# Designing a Minibinder Against a C2 Domain: A Worked Example

Arg155 gives this site its character. It lies in a target strand, Ala153 to Cys161, that also carries Arg156 and Arg159, so a binder meets a strongly positive surface there. Elsewhere the site offers acids (Asp40, Asp76, Glu80), aromatic rings (Tyr45, Tyr78, Tyr94, Tyr117) and a loop containing Lys119 and His120. The target is a C2 domain-containing protein from Linnemannia; C2 domains are compact beta-sandwich modules, many of which bind membranes.

Target sequence: MLHLHTDSVLEVTVHSAHGLEKVERLGQNDPYVRLSVDVDNDKQYKKFKTETKSNSADPSWEQSFDIREVEDKHTDLYVEVLDEDKGADAPIAYTAIPLNQVKEAHNHSLSARFDLYNKHGVAQGEISLTLRIVQPGQESSGRITYDGNFQKAVRRGSRSCS

The binder is an 80-residue minibinder built mostly of strands.

Starting binder sequence: MARLSAERDDDATTFRFEDDDLSLTIRVTRSSRSRWVARVRDNAGRDLVFVVLAFKDDRGRAVAVFAYNSDYRLAFELVD

Backbone model:
Amino acid sequence: MLHLHTDSVLEVTVHSAHGLEKVERLGQNDPYVRLSVDVDNDKQYKKFKTETKSNSADPSWEQSFDIREVEDKHTDLYVEVLDEDKGADAPIAYTAIPLNQVKEAHNHSLSARFDLYNKHGVAQGEISLTLRIVQPGQESSGRITYDGNFQKAVRRGSRSCS
Amino acid sequence: MARLSAERDDDATTFRFEDDDLSLTIRVTRSSRSRWVARVRDNAGRDLVFVVLAFKDDRGRAVAVFAYNSDYRLAFELVD
Repeated sequence: MLHLHTDSVLEVTVHSAHGLEKVERLGQNDPYVRLSVDVDNDKQYKKFKTETKSNSADPSWEQSFDIREVEDKHTDLYVEVLDEDKGADAPIAYTAIPLNQVKEAHNHSLSARFDLYNKHGVAQGEISLTLRIVQPGQESSGRITYDGNFQKAVRRGSRSCS
Repeated sequence: MARLSAERDDDATTFRFEDDDLSLTIRVTRSSRSRWVARVRDNAGRDLVFVVLAFKDDRGRAVAVFAYNSDYRLAFELVD
């Protein structure tokens, strides 16, 4: 089992999203993505966010981030898609990706399309990400690496109750 | 075997989820943030983290909660 150290890095590339729920009354969303493994505060969400793609239902960002000091206590990468607005940004969709899935992947690198969920827990749209864990002594990569194919990631045991 | 319920009093709205693996209670007051973290131990002794999102009406009372992590996506909606 791969163990993370204080100098381990989670490299995340945010490729694109598709099928996003429309939250704007007029026009399309202005979506951006923000990321965190440390959800007790908002520091990572402020640091690891994409640019906004104006008026887009199927945005493409192709932005990479190095989330440092990722440790075994961090179980999930939390991913949020928001619509940028003048007043307050509106959430579009959410997902969380288990870091164990990345740890167990070939070369600790996983490229997939992940289901996004709205606030009702209903799957609505997908986000394409590449995740890679870099261990001590490895150089981090700024390049996008696709490890075979893009497939929809499905988490067994997920529940939506109403 | 999942059970969801909600109850509201003057101070708070309380949402409950229970299945064979987990018992989770989420209490939302007018002063609660719209987003916070809940930590709970499941019936197998695992420590779980949830991101909790509260959606409030114009009077500041919770009308919906979405609590999630990679294993759970719990949506509560209180219909008046």

In the starting model, binder Arg35 pairs with target Glu80, binder Tyr68 packs among Tyr78, Tyr94, Thr95 and Ala96, and binder Ser70 hydrogen-bonds to Asp76. Structures and outcomes alike are computed, not measured: each effect is read from a predicted complex, judged where the two proteins meet. Each candidate changes the parent sequence, the best design so far.

## The binder loop at Ser70 and Asp71

The first candidate carries p.Asp21Gln and p.Asp71Thr, and is predicted to engage the target less strongly than the parent sequence, which stays in place. Both residues sit in binder loops. Asp21 has no steady target contact before or after, while Asp71 grazes Arg155 and Thr71 does not. Losing a negative charge beside an arginine may contribute, but the mutations are not separated. The pose also shifts, and binder Asn69 leaves Tyr78.

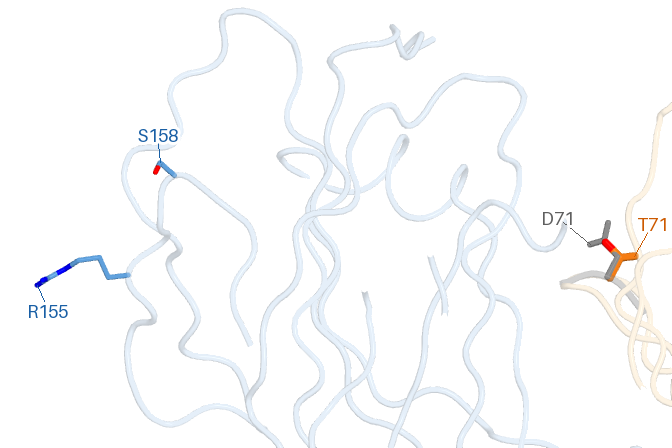
Close-up of p.Asp71Thr near target residues Arg155 and Ser158, with the old side chain gray, the new one orange and the target blue. Dashes in these pictures mark polar contacts in a single prediction; a bond that most other predictions lack is treated as absent in the text.

The next candidate, p.Ser70Gly, is likely a much poorer binder than the parent sequence by prediction, and is set aside. In the parent, loop residue Ser70 hydrogen-bonds to Asp76 through both side chain and backbone, and packs against Ala96, Ile97 and Pro98. With glycine, the model no longer settles on a trustworthy complex. Glycine has no side chain to offer Asp76, which probably matters here.

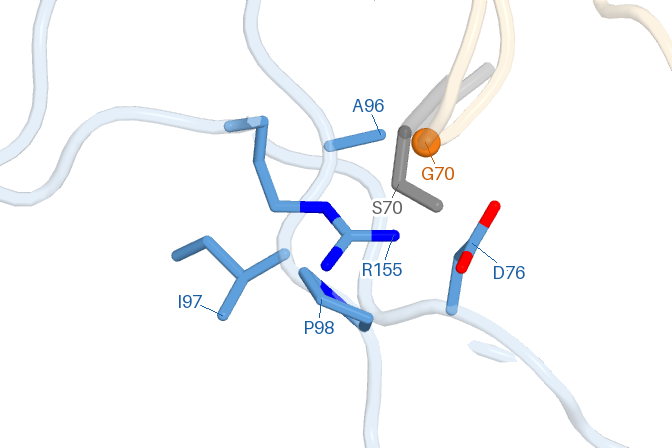
Close-up of p.Ser70Gly laid onto the parent pose, with target residues Asp76, Ala96, Ile97, Pro98 and Arg155.

## Lys119 and the arginine strand

Here is my read on p.Ile26Val with p.Phe55Trp: probably a gain in predicted affinity, so both mutations enter the parent sequence. Val26, in strand 3, touches nothing steadily on the target, as Ile26 did not. In strand 5, Phe55 packs on Lys119, and so does Trp55. A larger aromatic surface against the lysine may help, although Tyr68 loses its packing on Thr95 and the two mutations remain unseparated.

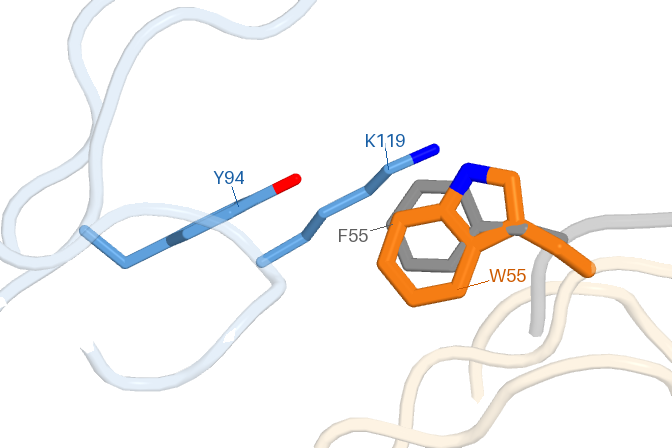
Close-up of p.Phe55Trp with target residues Tyr94 and Lys119.

The p.Asp71Leu candidate is predicted to engage the target far less strongly than the parent sequence, which is retained. Asp71 now packs on Arg156 in the parent model; with leucine, no dependable arrangement emerges. An acid suits an arginine's charge and leucine cannot replace that, a plausible though partial reason.

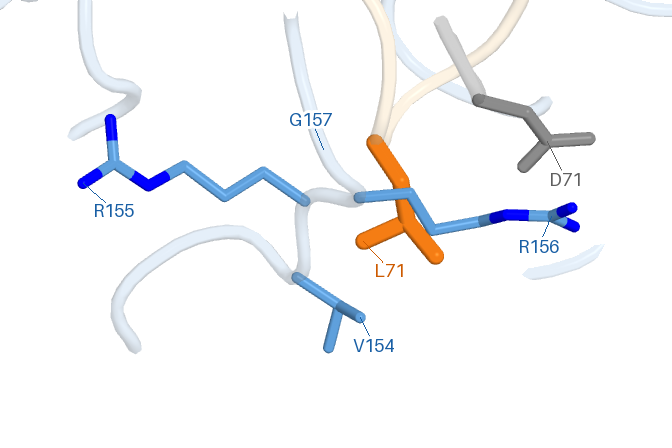
Close-up of p.Asp71Leu laid onto the parent pose, with target residues Val154, Arg155, Arg156 and Gly157.

## The charged corner and strand 7

Together, p.Ala2Lys and p.Arg35Lys make what is likely a much poorer binder than the parent sequence, on the computed evidence, and neither is kept. Ala2, near the start of the chain, only brushes Arg159. Arg35, in strand 4, does more: it forms a salt bridge with Glu80, and hydrogen-bonds to and packs on Tyr45, despite lying close to the like-charged Arg34. The altered complex cannot be placed reliably. Lysine keeps the charge at position 35 but has fewer hydrogen-bonding groups, and Lys2 adds positive charge near an arginine; either could hurt.

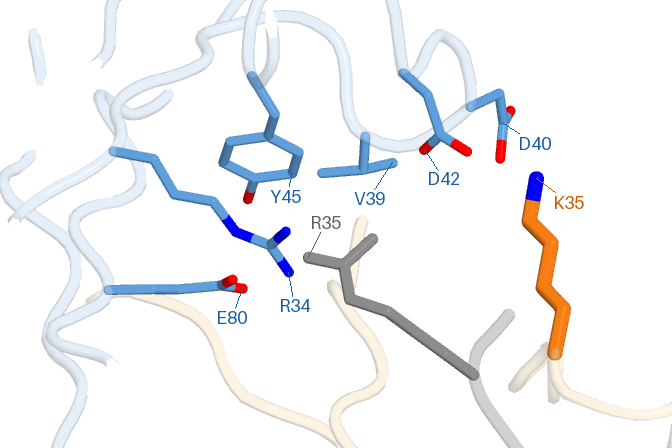
Close-up of p.Arg35Lys with target residues Arg34, Val39, Asp40, Asp42, Tyr45 and Glu80.

My read on p.Tyr72Phe with p.Leu74Asp: probably a large loss in predicted affinity, and the parent sequence stands. Both residues lie in strand 7. Tyr72 has no steady target contact, whereas Leu74 packs on Arg159. The candidate gives no convincing pose. Aspartate could in principle attract the arginine, so the loss of leucine's hydrophobic surface is only a tentative explanation.

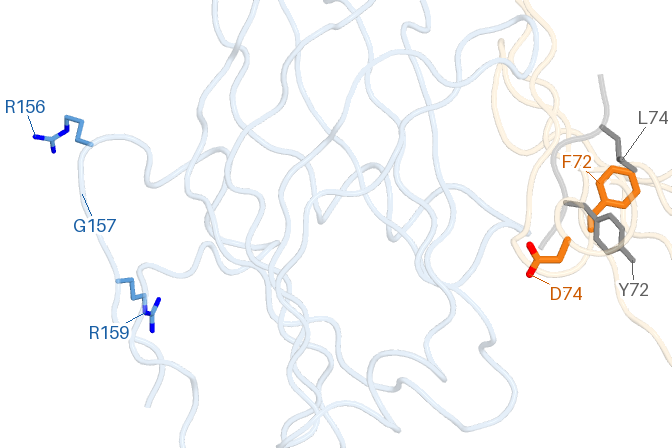
Close-up of p.Tyr72Phe and p.Leu74Asp with target residues Arg156, Gly157 and Arg159.

## From Lys119 across to Asp76

The candidate with p.Trp55Tyr and p.Ser70His is predicted to engage the target less strongly than the parent sequence, and is not carried forward. Tyr55 leaves Lys119 to pack on Ala90 and Pro91, with a hydrogen bond to the backbone of Pro91. His70 keeps a hydrogen bond to Asp76 and packing on Ala96 and Pro98, but loses the backbone hydrogen bond and Ile97. The pose shifts. Arg33 gains a salt bridge with Asp42, and Arg35 gains contacts with Ser36 and Glu80 but loses its hydrogen bond to Tyr45; Leu53 leaves Tyr94 and Phe66 leaves Gly121. The bulkier histidine may fit the loop less well, but the shared change hides each mutation's part.

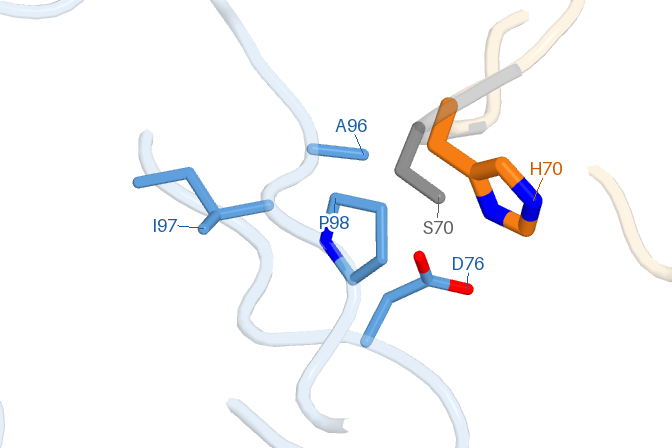
Close-up of p.Ser70His with target residues Asp76, Ala96, Ile97 and Pro98.

With p.Ala64Ser in the binder, the result is likely a better binder than the parent sequence, according to the prediction, and the mutation is carried forward. Position 64 lies in strand 6 and has no steady target contact with either residue. The contacts therefore do not explain the improvement.

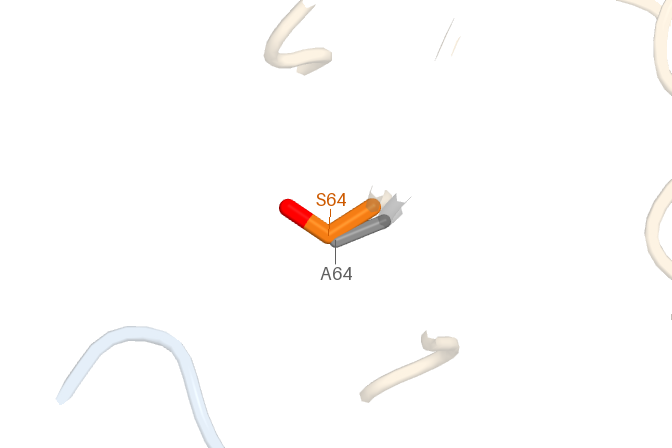
Close-up of p.Ala64Ser, with no target residue close enough to be drawn.

My read on p.Tyr68Asp with p.Asp71Gln: probably a large loss in predicted affinity, leaving the parent sequence unchanged. In strand 6, Tyr68 packs on Tyr78, Tyr94 and Ala96 and hydrogen-bonds to Glu80; Asp71 has no steady contact in this parent. The model finds no credible complex. Aspartate removes the aromatic ring and places a negative charge near Glu80, a likely but unisolated cause.

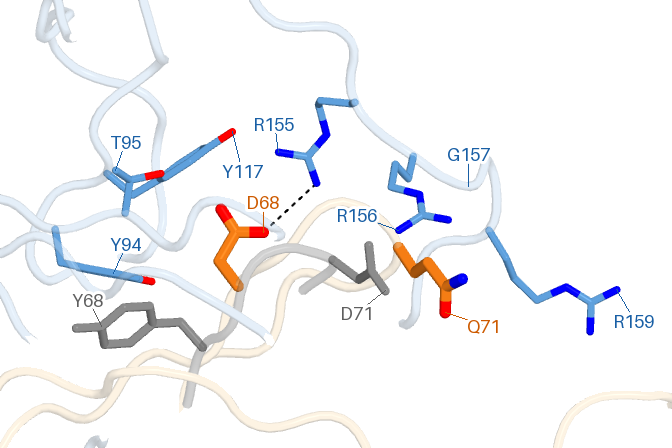
Close-up of p.Tyr68Asp and p.Asp71Gln with target residues Tyr94, Thr95, Tyr117, Arg155, Arg156, Gly157 and Arg159.

The candidate pairing p.Val49Glu with p.Asp71Leu is predicted to engage the target far less strongly than the parent sequence, which remains. Val49, in strand 5, makes a backbone hydrogen bond to Tyr78, while Asp71 again lacks a steady contact. No reliable pose survives, and these contacts alone cannot say which mutation is responsible.

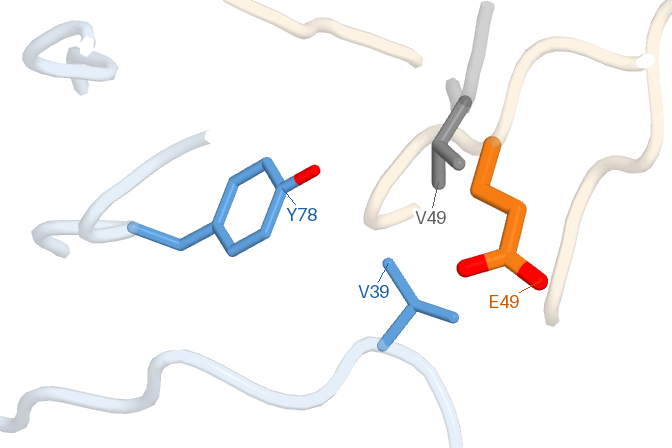
Close-up of p.Val49Glu with target residues Val39 and Tyr78.

## Strand 7 beside the target's arginine strand

Together, p.Arg73Ile and p.Phe76Tyr give what is likely a better binder than the parent sequence, as modelled, and both join it. In strand 7, Arg73 packs on Tyr117 but sits close to Arg155, a like charge. Ile73 packs on Tyr117, Gly121, Lys152 and Val154, and its backbone pairs with Ala153 and Arg155. Phe76 has no steady contact; Tyr76 packs on Gly157, Ser158 and Arg159. The pose shifts, bringing Ala2 and Leu4 onto Arg155 and Ala6 into a backbone hydrogen bond with Arg159. Relief of charge repulsion may help, though the mutations share the credit.

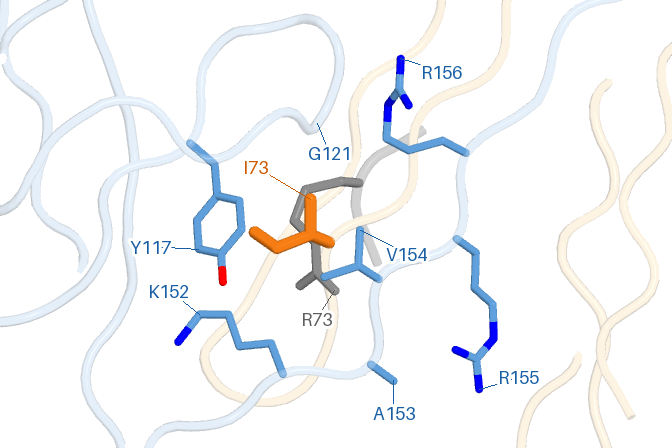
Close-up of p.Arg73Ile with target residues Tyr117, Gly121, Lys152, Ala153, Val154, Arg155 and Arg156.

My read on p.Val49Glu, now alone: probably no real difference in predicted affinity, so the parent sequence stays as it is. The backbone hydrogen bond from Val49 to Tyr78 gives way to one from the Glu49 side chain to the same tyrosine, and Ala2 leaves Arg155. One polar contact replacing another may explain the near balance.

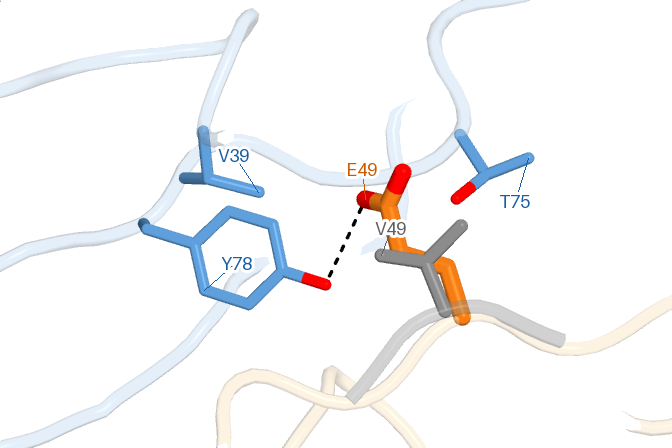
Close-up of p.Val49Glu with target residues Val39, Thr75 and Tyr78.

The p.Ser70Gly and p.Asp71Pro candidate is predicted to engage the target far less strongly than the parent sequence, and is dropped. Ser70 holds Asp76 as before and now adds a backbone hydrogen bond to Lys152, while Asp71 pairs backbone to backbone with Ala153. The new complex cannot be modelled with confidence. Glycine loses the serine side chain and proline lacks a backbone N–H, so either mutation could be damaging.

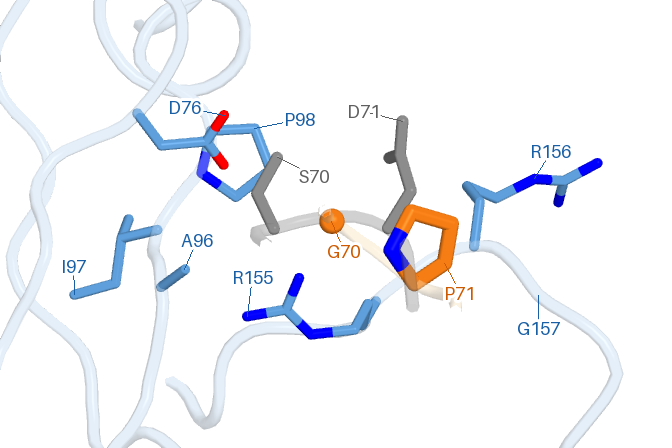
Close-up of p.Ser70Gly and p.Asp71Pro with target residues Asp76, Ala96, Ile97, Pro98, Arg155, Arg156 and Gly157.

With p.Val49Glu and p.Ala75Pro, the binder is likely much poorer than the parent sequence, by prediction, and neither mutation is adopted. Ala75, in strand 7, packs on His120 and pairs its backbone with Arg155 and Gly157. Pro75 still packs on His120, and on Gly121, but the pairing disappears. Glu49 only skims Thr75 and Tyr78. The pose shifts: Val37 gains contacts with Asp40, while Ala2, Leu4 and Ala6 lose theirs with the arginine strand. Because p.Val49Glu alone is nearly neutral in this same parent, the comparison points to proline, which has no backbone N–H to share.

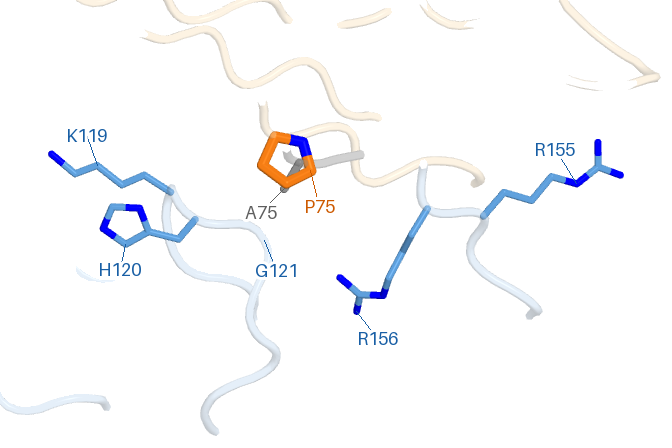
Close-up of p.Ala75Pro with target residues Lys119, His120, Gly121, Arg155 and Arg156.

My read on p.Leu4Met with p.Asp71Leu: probably no real difference in predicted affinity, and the parent sequence is kept. Met4, in strand 1, packs on Arg155 and Arg156 just as Leu4 does, and Leu71 preserves the backbone pairing with Ala153. Phe17 gains packing on Arg155, but Asp19 loses its salt bridge there, Arg35 its hydrogen bond to Tyr45, and Tyr68 its hydrogen bond to Glu80. Methionine and leucine are both hydrophobic, which fits the preserved packing at position 4.

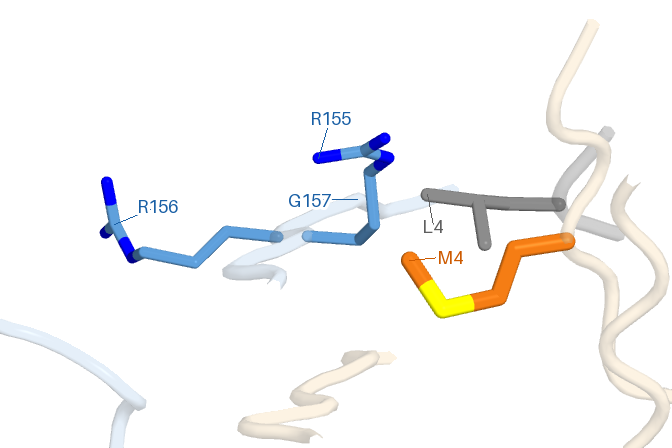
Close-up of p.Leu4Met with target residues Arg155, Arg156 and Gly157.

## The hydrophobic strands around Tyr94 and Tyr78

The p.Leu53Ala candidate is predicted to engage the target far less strongly than the parent sequence, which is retained. Leu53, in strand 5, packs on Tyr94. With alanine the model commits to no clear pose. The smaller side chain offers the ring less hydrophobic surface, a reasonable inference for a mutation tested alone.

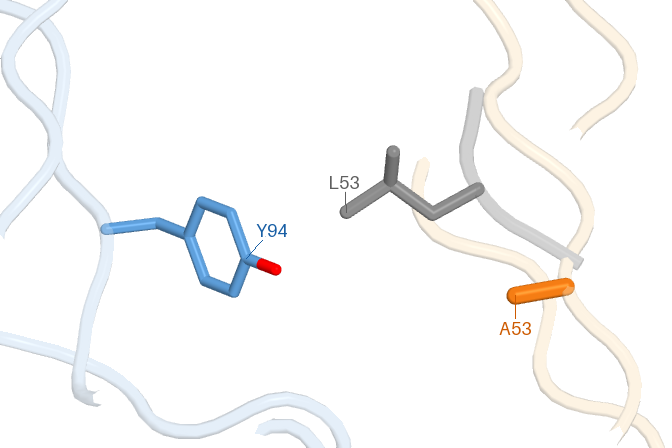
Close-up of p.Leu53Ala laid onto the parent pose, with target residue Tyr94.

Together, p.Phe66Thr and p.Tyr76Phe are likely to make a much poorer binder than the parent sequence, on the model's evidence, and are rejected. In strand 6, Thr66 still packs on Tyr94 and Lys119 but loses Gly121. In strand 7, Phe76 gives up Gly157, Ser158 and Arg159 for a glancing touch on Cys161. The pose shifts; Arg35 reaches Ser36 and Trp55 reaches Pro91 and Ile92, while Ala2, Leu4 and Ala6 lose their arginine-strand contacts. Lost aromatic surface at position 66 may contribute, but the two effects are entangled.

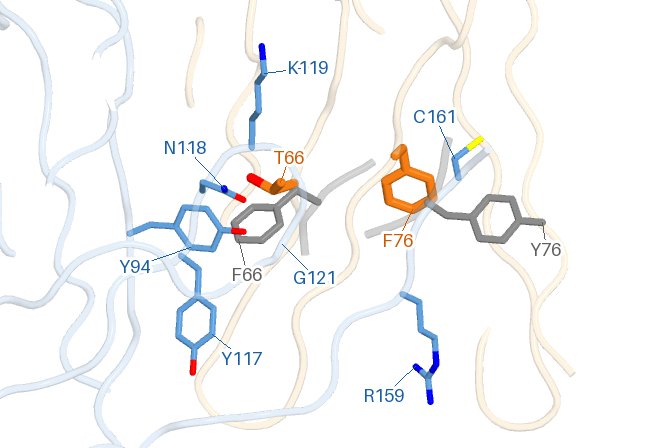
Close-up of p.Phe66Thr and p.Tyr76Phe with target residues Tyr94, Tyr117, Asn118, Lys119, Gly121, Arg159 and Cys161.

My read on p.Val51His with p.Tyr76Leu: probably a large loss in predicted affinity, so the parent sequence is unchanged. Val51, in strand 5, packs on Val39 and Tyr78. His51 hydrogen-bonds to Tyr45 and Glu80 and packs on Tyr45 and Tyr78, but abandons Val39; Leu76 loses all of Tyr76's steady contacts. The binder adopts a different pose, so new polar contacts at position 51 do not offset the overall change.

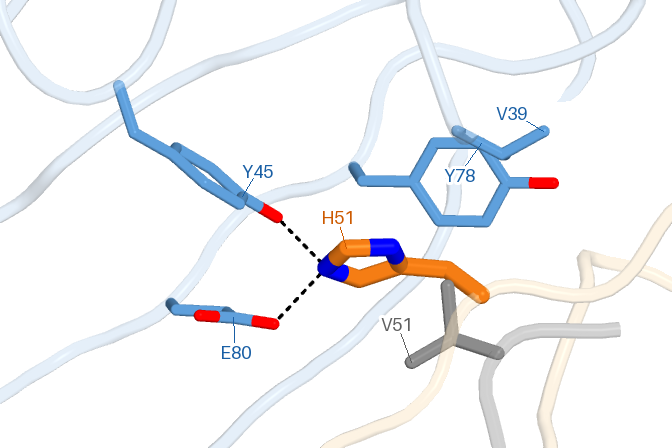
Close-up of p.Val51His with target residues Val39, Tyr45, Tyr78 and Glu80.

## The best design and what this target wants

The best design is the parent sequence containing p.Ile26Val, p.Phe55Trp, p.Ala64Ser, p.Arg73Ile and p.Phe76Tyr. It is predicted to be far better than the starting binder, with a confidently modelled interface.

Best binder sequence: MARLSAERDDDATTFRFEDDDLSLTVRVTRSSRSRWVARVRDNAGRDLVFVVLAWKDDRGRAVSVFAYNSDYILAYELVD

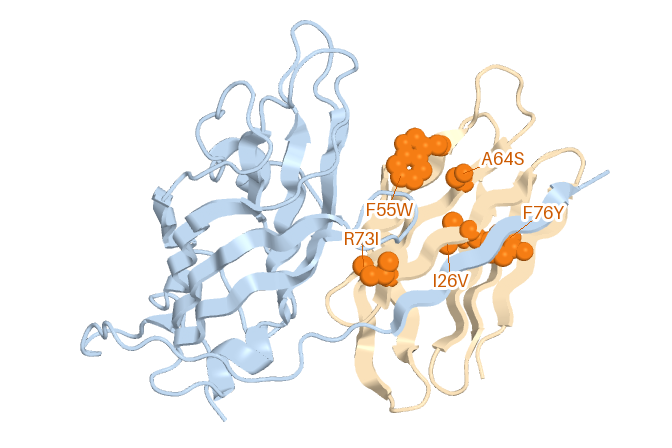
The whole final complex, with the target pale blue, the binder pale orange and the side chains that differ from the start shown as orange spheres.

The predictions favor a binder that meets three kinds of surface. Around Tyr94 and Tyr78, they favor hydrophobic or aromatic side chains: Leu53, clearly, since alanine fails alone, and Val51, Phe66 and Tyr68, less certainly, since their replacements were tested in pairs. Trp55 suits Lys119, although its benefit was never isolated.

At the polar positions, Ser70 is favored facing Asp76; glycine alone is strongly disfavored, and histidine comes out worse in a pair. Arg35 suits Glu80 and Tyr45, with lysine doubtful. Asp71 is the safer choice, but leucine there depends on context: it fails in earlier parents, yet is tolerated alongside Met4 once Ile73 and Tyr76 are present.

Along the arginine strand, the predictions favor Ile73 and Tyr76 as a pair, Leu74 for packing, and an unbroken backbone at position 75, where proline should be avoided. Position 4 appears to accept leucine or methionine, and position 49 tolerates valine or glutamate when changed alone. Ser64 is favored for reasons the contacts do not reveal.